# Side chains at the interface of a minibinder and FlgN

The target is FlgN from Planctomycetota, possibly one domain of the protein. Its binding site is mostly helical, with many nonpolar side chains among polar and charged ones.

Target sequence: MTWSNRVERYLNELEETANTIDLILDQTRVQTVAVQPGQIDESTRQLQAALAVLEEKIAEREELLRDPDAPPSGLTLTKKLMSSLKIEDARLALRCRDLASTIELAHTRAVSLFVCQFHLSNLTTELVQTLTGATAPQTYPSPNGEKAPSSGGGLFDEAA

The starting minibinder has 81 residues and three helices: MSEEEEEELIIEEIEEEEKDEGNRKLYEEAFVNFFKIVQKILSKGDSKESLKVFIKIKVLFKKPVKRWLKVLKRFKELIED

In silico complex, binder last:
């Protein structure tokens, strides 16, 4: 099996993993918007499993970079592929760049969903504290009355 | 590298994401739905039954948030390669 064929197989497997992550993030977005934390927890477990697969691919990538049959120029897979001056390797280099962009976008999406879930978690905690009979003014970080329409009332929620 | 340093990096990332206009739409949609759900739960029962439901929701949210911290750290490490 040539080095370029091993790179192609690696990219095929990595693309499959990236597609799985995209599906999980689509699923998680729907669940986050619908405020379904139990489903989000299951999706997080699926994402963690997919990340374990990506970690395995990092080790395989290092083996590809250290392969004596690899082009000697370049520190990354993309640069080694471009340096070989073969059209097939140039196509693989483009797939590497597209895949890196896809993974970076997935990370951005995951962070956005996490921030949203973090805020939903905080709101739920505050609601529970309020309903537990602590009519307590426990809004620690609010030296203001402007965050919510309730400088006198405390919280956002008013009669519609 | 300590877990506290990792948490600080994640908090910094949260602050950067909160400035993104595209994320604002996501947050607004989720918050509108959250308050609709709250309103629906409060209208159905007395305060004891509503509290049981919200405590359950609180517990369920706590798990995903903690797990997300680990996942985001791993994602960031993989991308920085």
């Amino acid at each position: 099996m040539t080095w370029s064929n091993r790179v192609e197989r690696y990219l095929n497997e990595l693309e499959e993993t990236a597609n799985t992550i995209d599906l999980i993030l689509d699923q998680t977005r729907v669940q986050t918007v619908a405020v379904q934390p139990g489903q989000i927890d299951e999706s997080t477990r699926q994402l963690q499993a997919a990340l374990a697969v990506l970690e395995e691919k990092i080790a395989e990538r290092e083996e590809l970079l250290r392969d004596p049959d690899a082009p000697p120029s370049g520190l990354t897979l993309t640069k080694k592929l471009m340096s070989s001056l073969k059209i097939e390797d140039a196509r693989l280099a483009l797939r590497c760049r597209d895949l890196a962009s896809t993974i970076e976008l997935a990370h951005t999406r995951a962070v956005s969903l996490f921030v949203c879930q973090f805020h939903l978690s905080n709101l739920t905690t505050e609601l529970v504290q309020t309903l537990t009979g602590a009519t307590a003014p426990q809004t620690y970080p609010s030296p203001n009355g402007e965050k919510a329409p309730s400088s006198g009332g405390g919280l956002f929620d008013e009669a519609a | 590298m300590s877990e506290e340093e990792e948490e600080e990096l994640i908090i910094e990332e949260i602050e950067e994401e909160e400035k993104d206009e595209g994320n604002r739409k996501l947050y607004e949609e989720a918050f509108v739905n959250f308050f609709k759900i709250v309103q629906k739960i409060l209208s159905k029962g007395d305060s004891k039954e509503s509290l049981k439901v919200f405590i359950k929701i609180k517990v369920l949210f706590k798990k995903p948030v903690k797990r997300w911290l680990k996942v985001l750290k791993r994602f960031k490490e993989l991308i920085e390669d």

All structures and binding effects described here are computed predictions, not measurements. Every replacement is in the binder, and each variant is made from, and compared with, the best design so far.

## Helix 3 and its surroundings

What happens when helix 3 takes Val65→Ala and Arg74→Phe? The variant ranks higher, and both replacements carry forward. Arg74 forms a salt bridge with target Glu55, whereas Phe74 lies against target Leu51, Leu54, Glu55 and Ile58, a patch that plausibly suits a ring. Position 65 trades target Phe118 for Phe114 and a backbone hydrogen bond to Gln117. Either change could contribute.

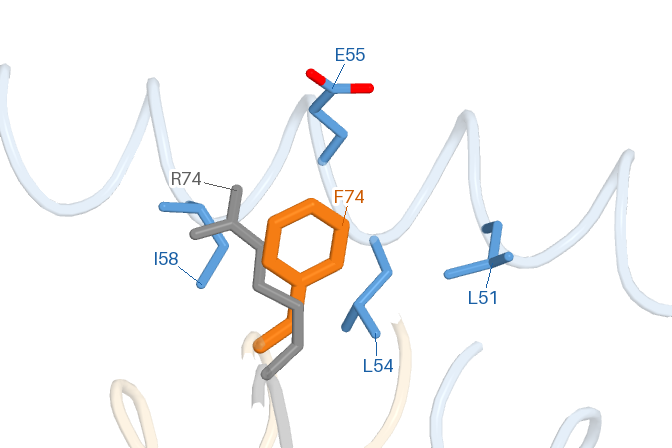
Arg74→Phe near target Leu51, Leu54, Glu55 and Ile58, with the old side chain gray (overlaid on the new pose), the new one orange and target residues blue. Here and below, any dashes link polar atoms that lie close in one sampled model; the discussion ignores those that don't recur across predictions.

How does Ala30→Ile with Phe61→Leu fare? It ranks far lower. Ile30 fits more closely against target Thr32, Val33, Cys116 and Leu120. Position 61, however, loses target Val35, Ile40 and Ser121, keeping Leu120 and adding Pro37. Leucine may fill this space poorly, or Ile30 may crowd its neighbors.

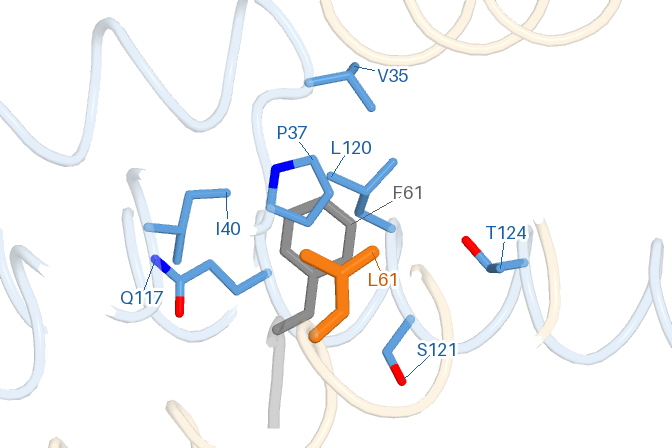
Phe61→Leu among target Val35, Pro37, Ile40, Leu120 and Ser121.

What of Ile79→Thr and Asp81→Glu, at the binder's C-terminus? This pair ranks lower. The smaller Thr79 keeps target Ile103 and Glu104 but loses His107. Glu81 gives up aspartate's salt bridge to target Arg61 and its hydrogen bonds to Leu77 and Thr78.

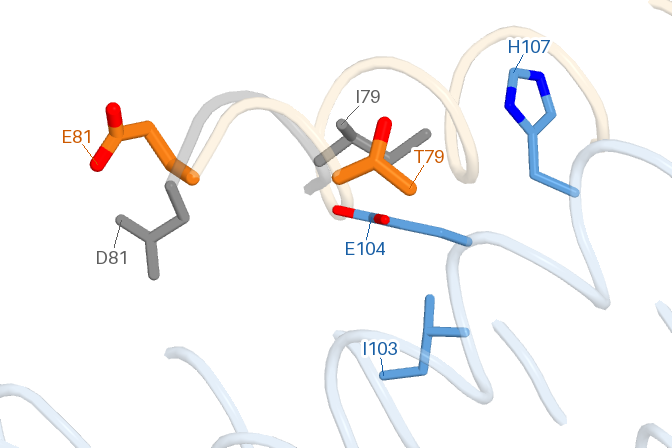
Ile79→Thr and Asp81→Glu, overlaid on the new pose, with target Ile103, Glu104 and His107.

Where do Leu60→Ala, Pro64→Ala and Asp81→Asn leave the design? It ranks higher, and all three are kept. Ala60 retains target Pro37 and exchanges Asp41 for Ile40, while Ala64 only grazes the target Ile40, Thr44 and Gln117 that proline touches. Asn81 also forfeits the bridge to target Arg61, so that bridge appears dispensable. The contacts don't explain the gain, though removing a proline may steady helix 3.

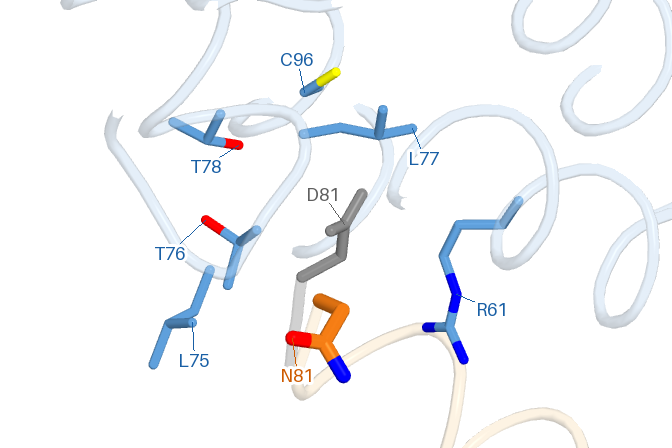
Asp81→Asn near target Arg61, Thr76, Leu77 and Thr78.

## The nonpolar faces of helices 2 and 3

What follows from Phe34→Glu and Val38→Thr in helix 2? The design ranks far lower. Glu34 stays beside target Leu120 and Leu123 and hydrogen-bonds to Thr124, but loses the ring's contact with Val35. Thr38 still meets target Leu127. Placing a charge and a hydroxyl among leucines probably costs more than the hydrogen bond returns.

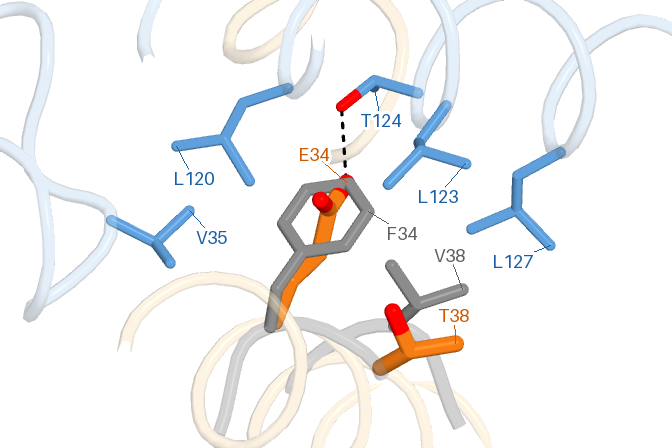
Phe34→Glu and Val38→Thr with target Val35, Leu120, Leu123, Thr124 and Leu127.

How do Trp68→Asn and Glu77→Ile in helix 3 compare? The rank is about unchanged, so neither is kept. Trp68 nestles among target Ile21, Ile24, Leu25, Leu47, Ala110 and Leu113; Asn68 instead touches Phe114 and hydrogen-bonds to the Ala110 backbone. Ile77 meets target Ile58 in place of a backbone hydrogen bond to Arg61. Binder Val71 and Phe75 reach target Ile21 and Ala18, respectively, perhaps offsetting the missing ring.

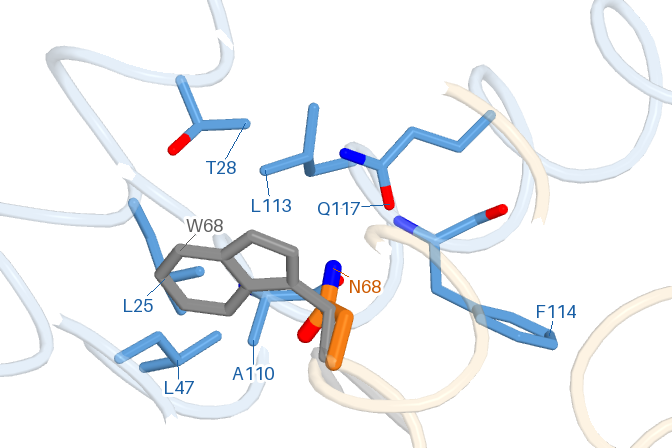
Trp68→Asn near target Leu25, Leu47, Ala110, Leu113 and Phe114.

What is the effect of Phe54→Asp, Leu69→Ile and Phe74→Val? Together they rank lower. Asp54 loses target Leu131 and sets a charge beside Leu127, a likely mismatch. Val74 keeps target Leu51, Leu54 and Ile58 but no longer reaches Glu55. Ile69 touches target Phe114, as leucine does.

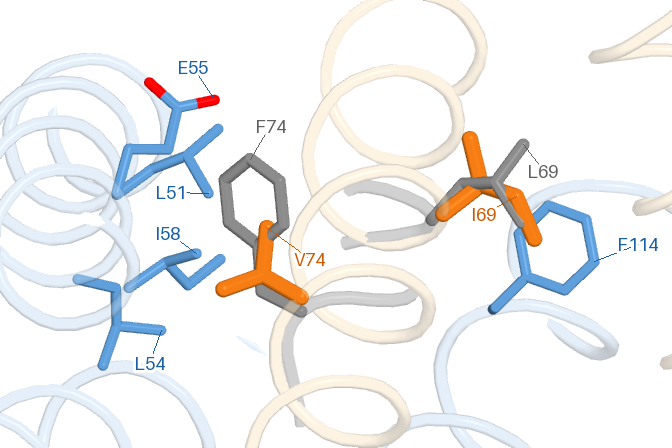
Phe74→Val and Leu69→Ile with target Leu51, Leu54, Glu55, Ile58 and Phe114.

And Leu42→Val, Phe54→Tyr and Phe61→Trp? This variant also ranks lower. The shorter Val42 loses target Leu131, while Tyr54 preserves contact with Leu127 and Leu131. Trp61, despite its size, loses target Thr32, Ile40 and Gln117. With the earlier leucine result, this suggests that shape matters at 61, although neither replacement is tested alone.

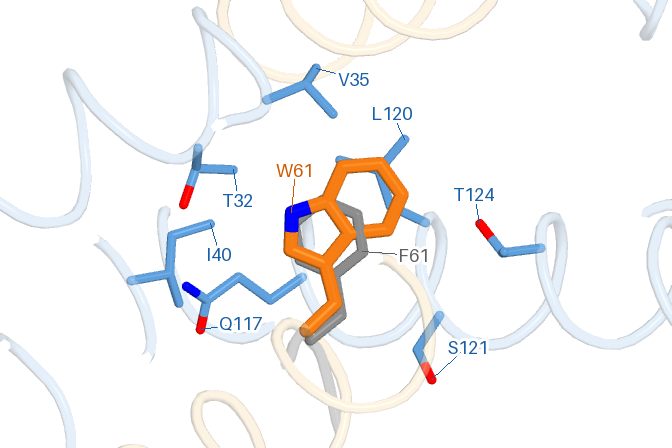
Phe61→Trp among target Thr32, Val35, Ile40, Gln117 and Leu120.

How does helix 3 respond to Lys63→Leu, Ala64→Leu and Phe75→Leu? A lower rank results. Position 63 hardly engages the target either way. Leu64 adds contact with target Ile40, Ser43 and Gln117, but binder Ala65 loses its hold on Gln117, possibly through crowding. Leu75 keeps target Leu54, Ile103 and His107 while falling short of Ile21 and Ala106, which the ring reaches.

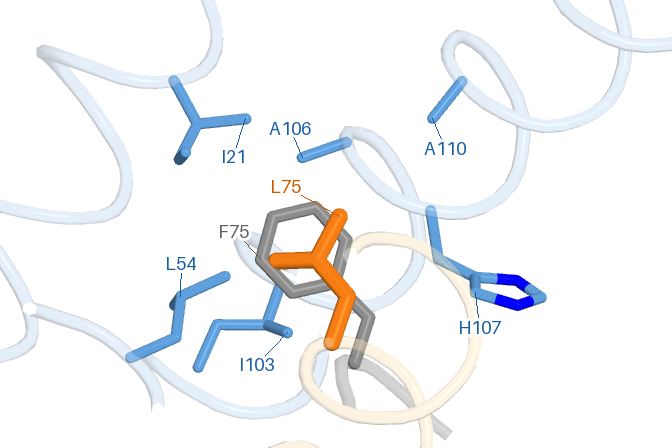
Phe75→Leu among target Ile21, Leu54, Ile103, Ala106 and His107.

## Helix 1 and contacts along the other helices

What comes of Ile14→Phe in helix 1 with Arg67→Ala in helix 3? The rank barely moves, and neither is adopted. Phe14 keeps target Val111 and Val115 and swaps Phe114 for Ser112. Ala67 loses arginine's hydrogen bond to target Gln48 and most contact with Thr44, Leu47 and Leu51. Those contacts may be worth little, or new ones from binder Glu7 and Tyr27 may compensate.

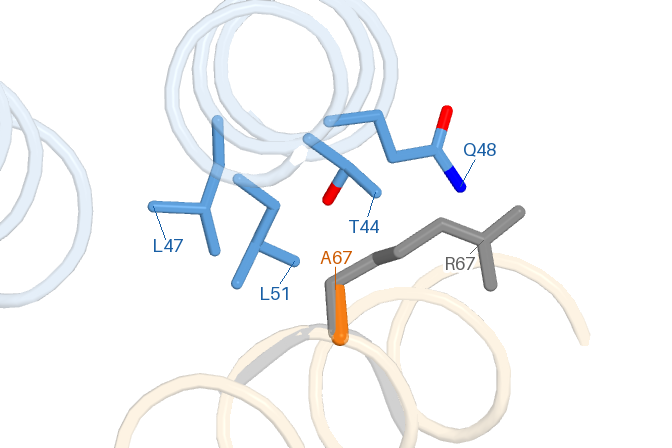
Arg67→Ala near target Thr44, Leu47, Gln48 and Leu51.

Where does Asn23→Asp in helix 2, paired with Trp68→Asn, land? It ranks about level and is set aside. Asp23 still touches target Ser112, without the hydrogen bond. Asn68 again exchanges the nonpolar pocket for target Phe114 and the Ala110 backbone, and binder Val71 again reaches target Ile21.

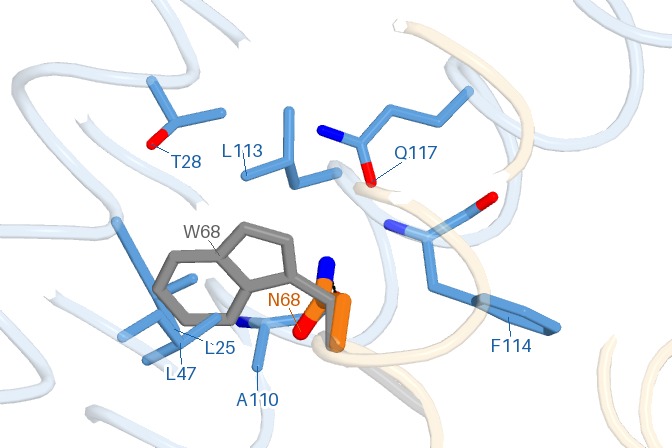
Trp68→Asn with target Leu25, Leu47, Ala110 and Phe114.

What do Glu13→Ala and Glu17→Asp do in helix 1? The variant ranks higher and becomes the best design so far. Neither glutamate has a lasting contact, whereas Ala13 meets target Phe114 and Asp17 meets Val115. Binder Ile14 shifts from target Val115 to Phe118, and binder Glu16 reaches target Val111. Shorter side chains may let this helix settle against the nonpolar surface.

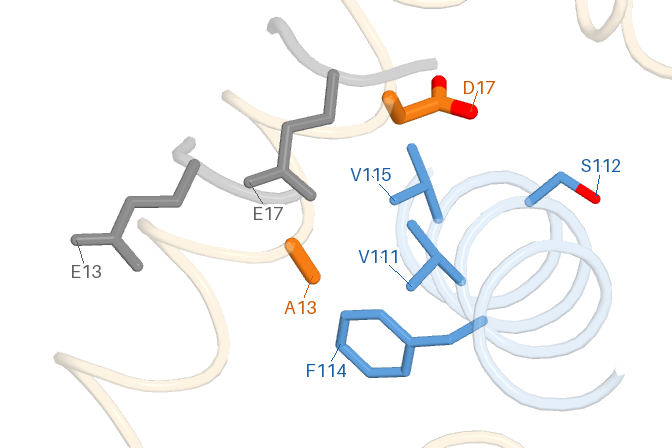
Glu13→Ala and Glu17→Asp with target Val111, Ser112, Phe114 and Val115.

How do Tyr27→Ile, Ala64→Lys and Phe74→Lys fare together? They rank far lower. Ile27 keeps target Cys116 and trades Val115 for His119. Lys64 forms a salt bridge with target Asp41, and Lys74 one with Glu55, but position 74 abandons target Leu51, Leu54 and Ile58. Binder Ile57 and Ala60 also lose contacts. The bridges apparently cannot make up for the lost nonpolar packing.

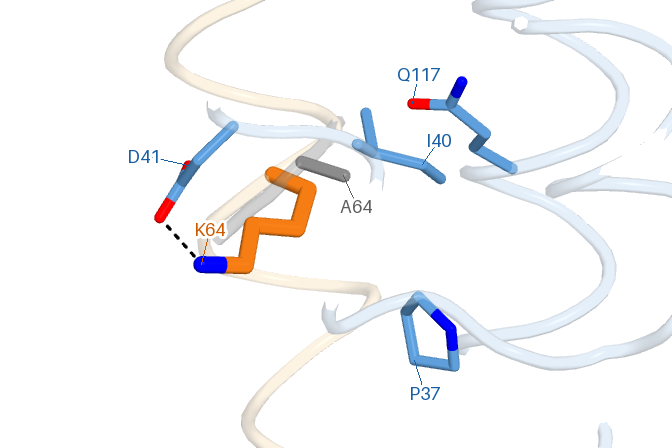
Ala64→Lys, overlaid on the new pose, near target Pro37, Ile40, Asp41 and Gln117.

## Along helices 2 and 3

What happens with Asn33→Met and Leu69→Tyr? The pair ranks lower. Asn33 hydrogen-bonds to the backbone of target Val33; Met33 rests against Val33 and Ala34, but its side chain cannot donate that bond. Tyr69 still touches target Phe114. The lost bond or the extra bulk could be responsible.

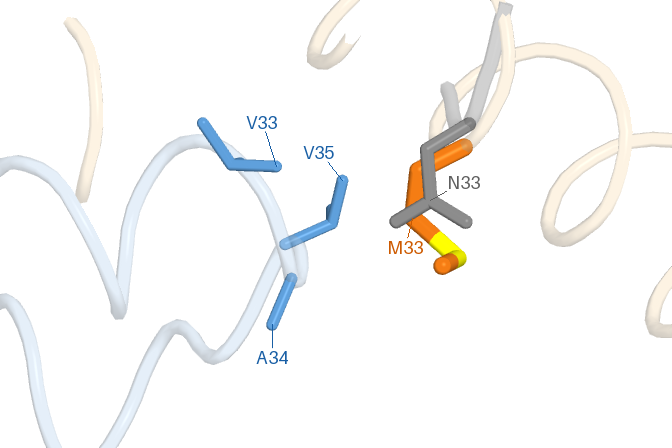
Asn33→Met beside target Val33, Ala34 and Val35.

What about Ile55→Lys, Ile57→Leu and Trp68→Thr? The design ranks much the same, so these are dropped. Lys55 keeps target Val128, presumably through its hydrocarbon stem. Leu57 retains target Val35 and Pro37 but loses Thr124. Thr68 gives up most of tryptophan's pocket, touching target Ala110 and Phe114 and hydrogen-bonding to Gln117, while binder Val71 once more reaches target Ile21.

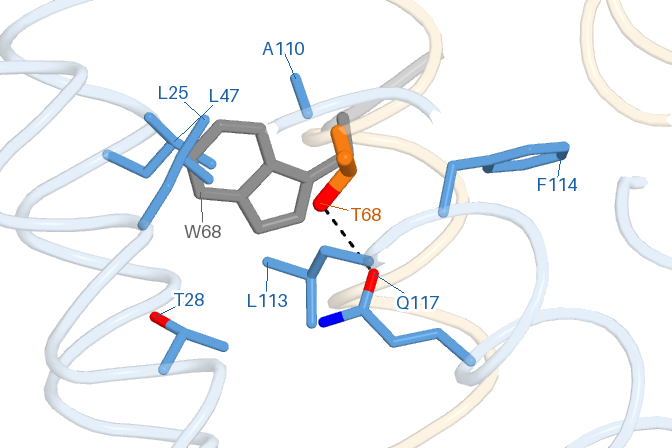
Trp68→Thr near target Leu25, Leu47, Ala110, Phe114 and Gln117.

How does Ile37→Thr combine with Trp68→Asn? There is no clear change in rank, and neither is retained. Thr37 preserves contact with target Val35, and Asn68 repeats its hydrogen bond to the target Ala110 backbone. Binder Phe34 and Phe61 lose target Val35, while binder Lys58 gains a salt bridge to target Glu158. Position 68 seems tolerant of small polar residues.

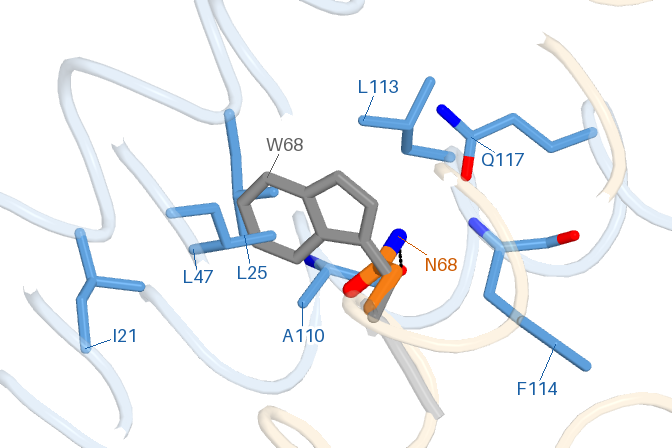
Trp68→Asn among target Ile21, Leu25, Leu47, Ala110 and Phe114.

What results from Lys25→Gly and Phe54→Ile? This variant ranks about even and is not carried forward. Position 25 has no persistent target contact before or after. Ile54 keeps target Leu127 and loses Leu131, as Asp54 does, but stays nonpolar. A ring therefore seems optional here.

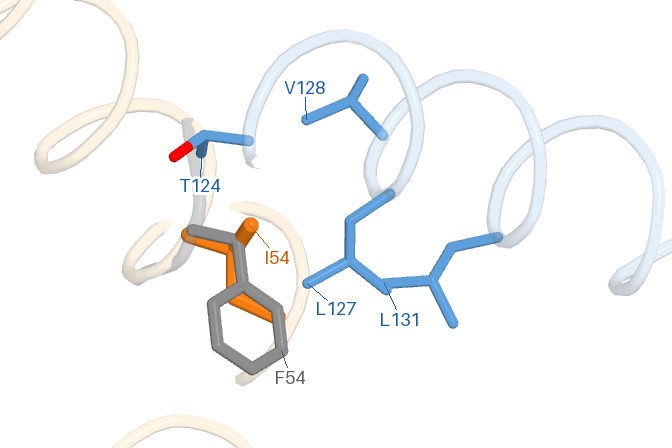
Phe54→Ile near target Thr124, Leu127, Val128 and Leu131.

## What FlgN wants from a binder

The best design overall carries Glu13→Ala, Glu17→Asp, Leu60→Ala, Pro64→Ala, Val65→Ala, Arg74→Phe and Asp81→Asn. It ranks far higher than the start, and its interface is predicted with confidence.

Final sequence: MSEEEEEELIIEAIEEDEKDEGNRKLYEEAFVNFFKIVQKILSKGDSKESLKVFIKIKVAFKKAAKRWLKVLKFFKELIEN

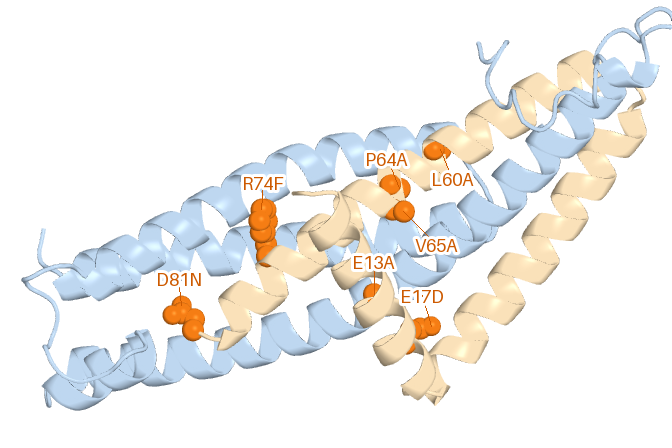
The final complex, with the target pale blue, the binder pale orange and side chains that differ from the start as orange spheres.

The predictions favor broad nonpolar contact, though every variant combines replacements, so individual preferences are inferences. They favor phenylalanine at binder positions 34 and 61, around target Val35 and Leu120; at 74, against target Leu51, Leu54 and Ile58; and at 75, between target Ile21 and Ile103. Binder Val38, Leu42 and a phenylalanine or isoleucine at 54 suit target Leu127 and Leu131, and binder Ile79 covers target His107.

Close to the target, the predictions favor short side chains: alanine at binder positions 13, 60, 64 and 65, and aspartate at 17. Binder Asn33 supplies a hydrogen bond to the target backbone, while position 68 accepts asparagine or threonine about as well as tryptophan. The predictions weigh against burying acidic groups among the target's leucines, enlarging position 64, resizing Phe61 and trading nonpolar packing for salt bridges.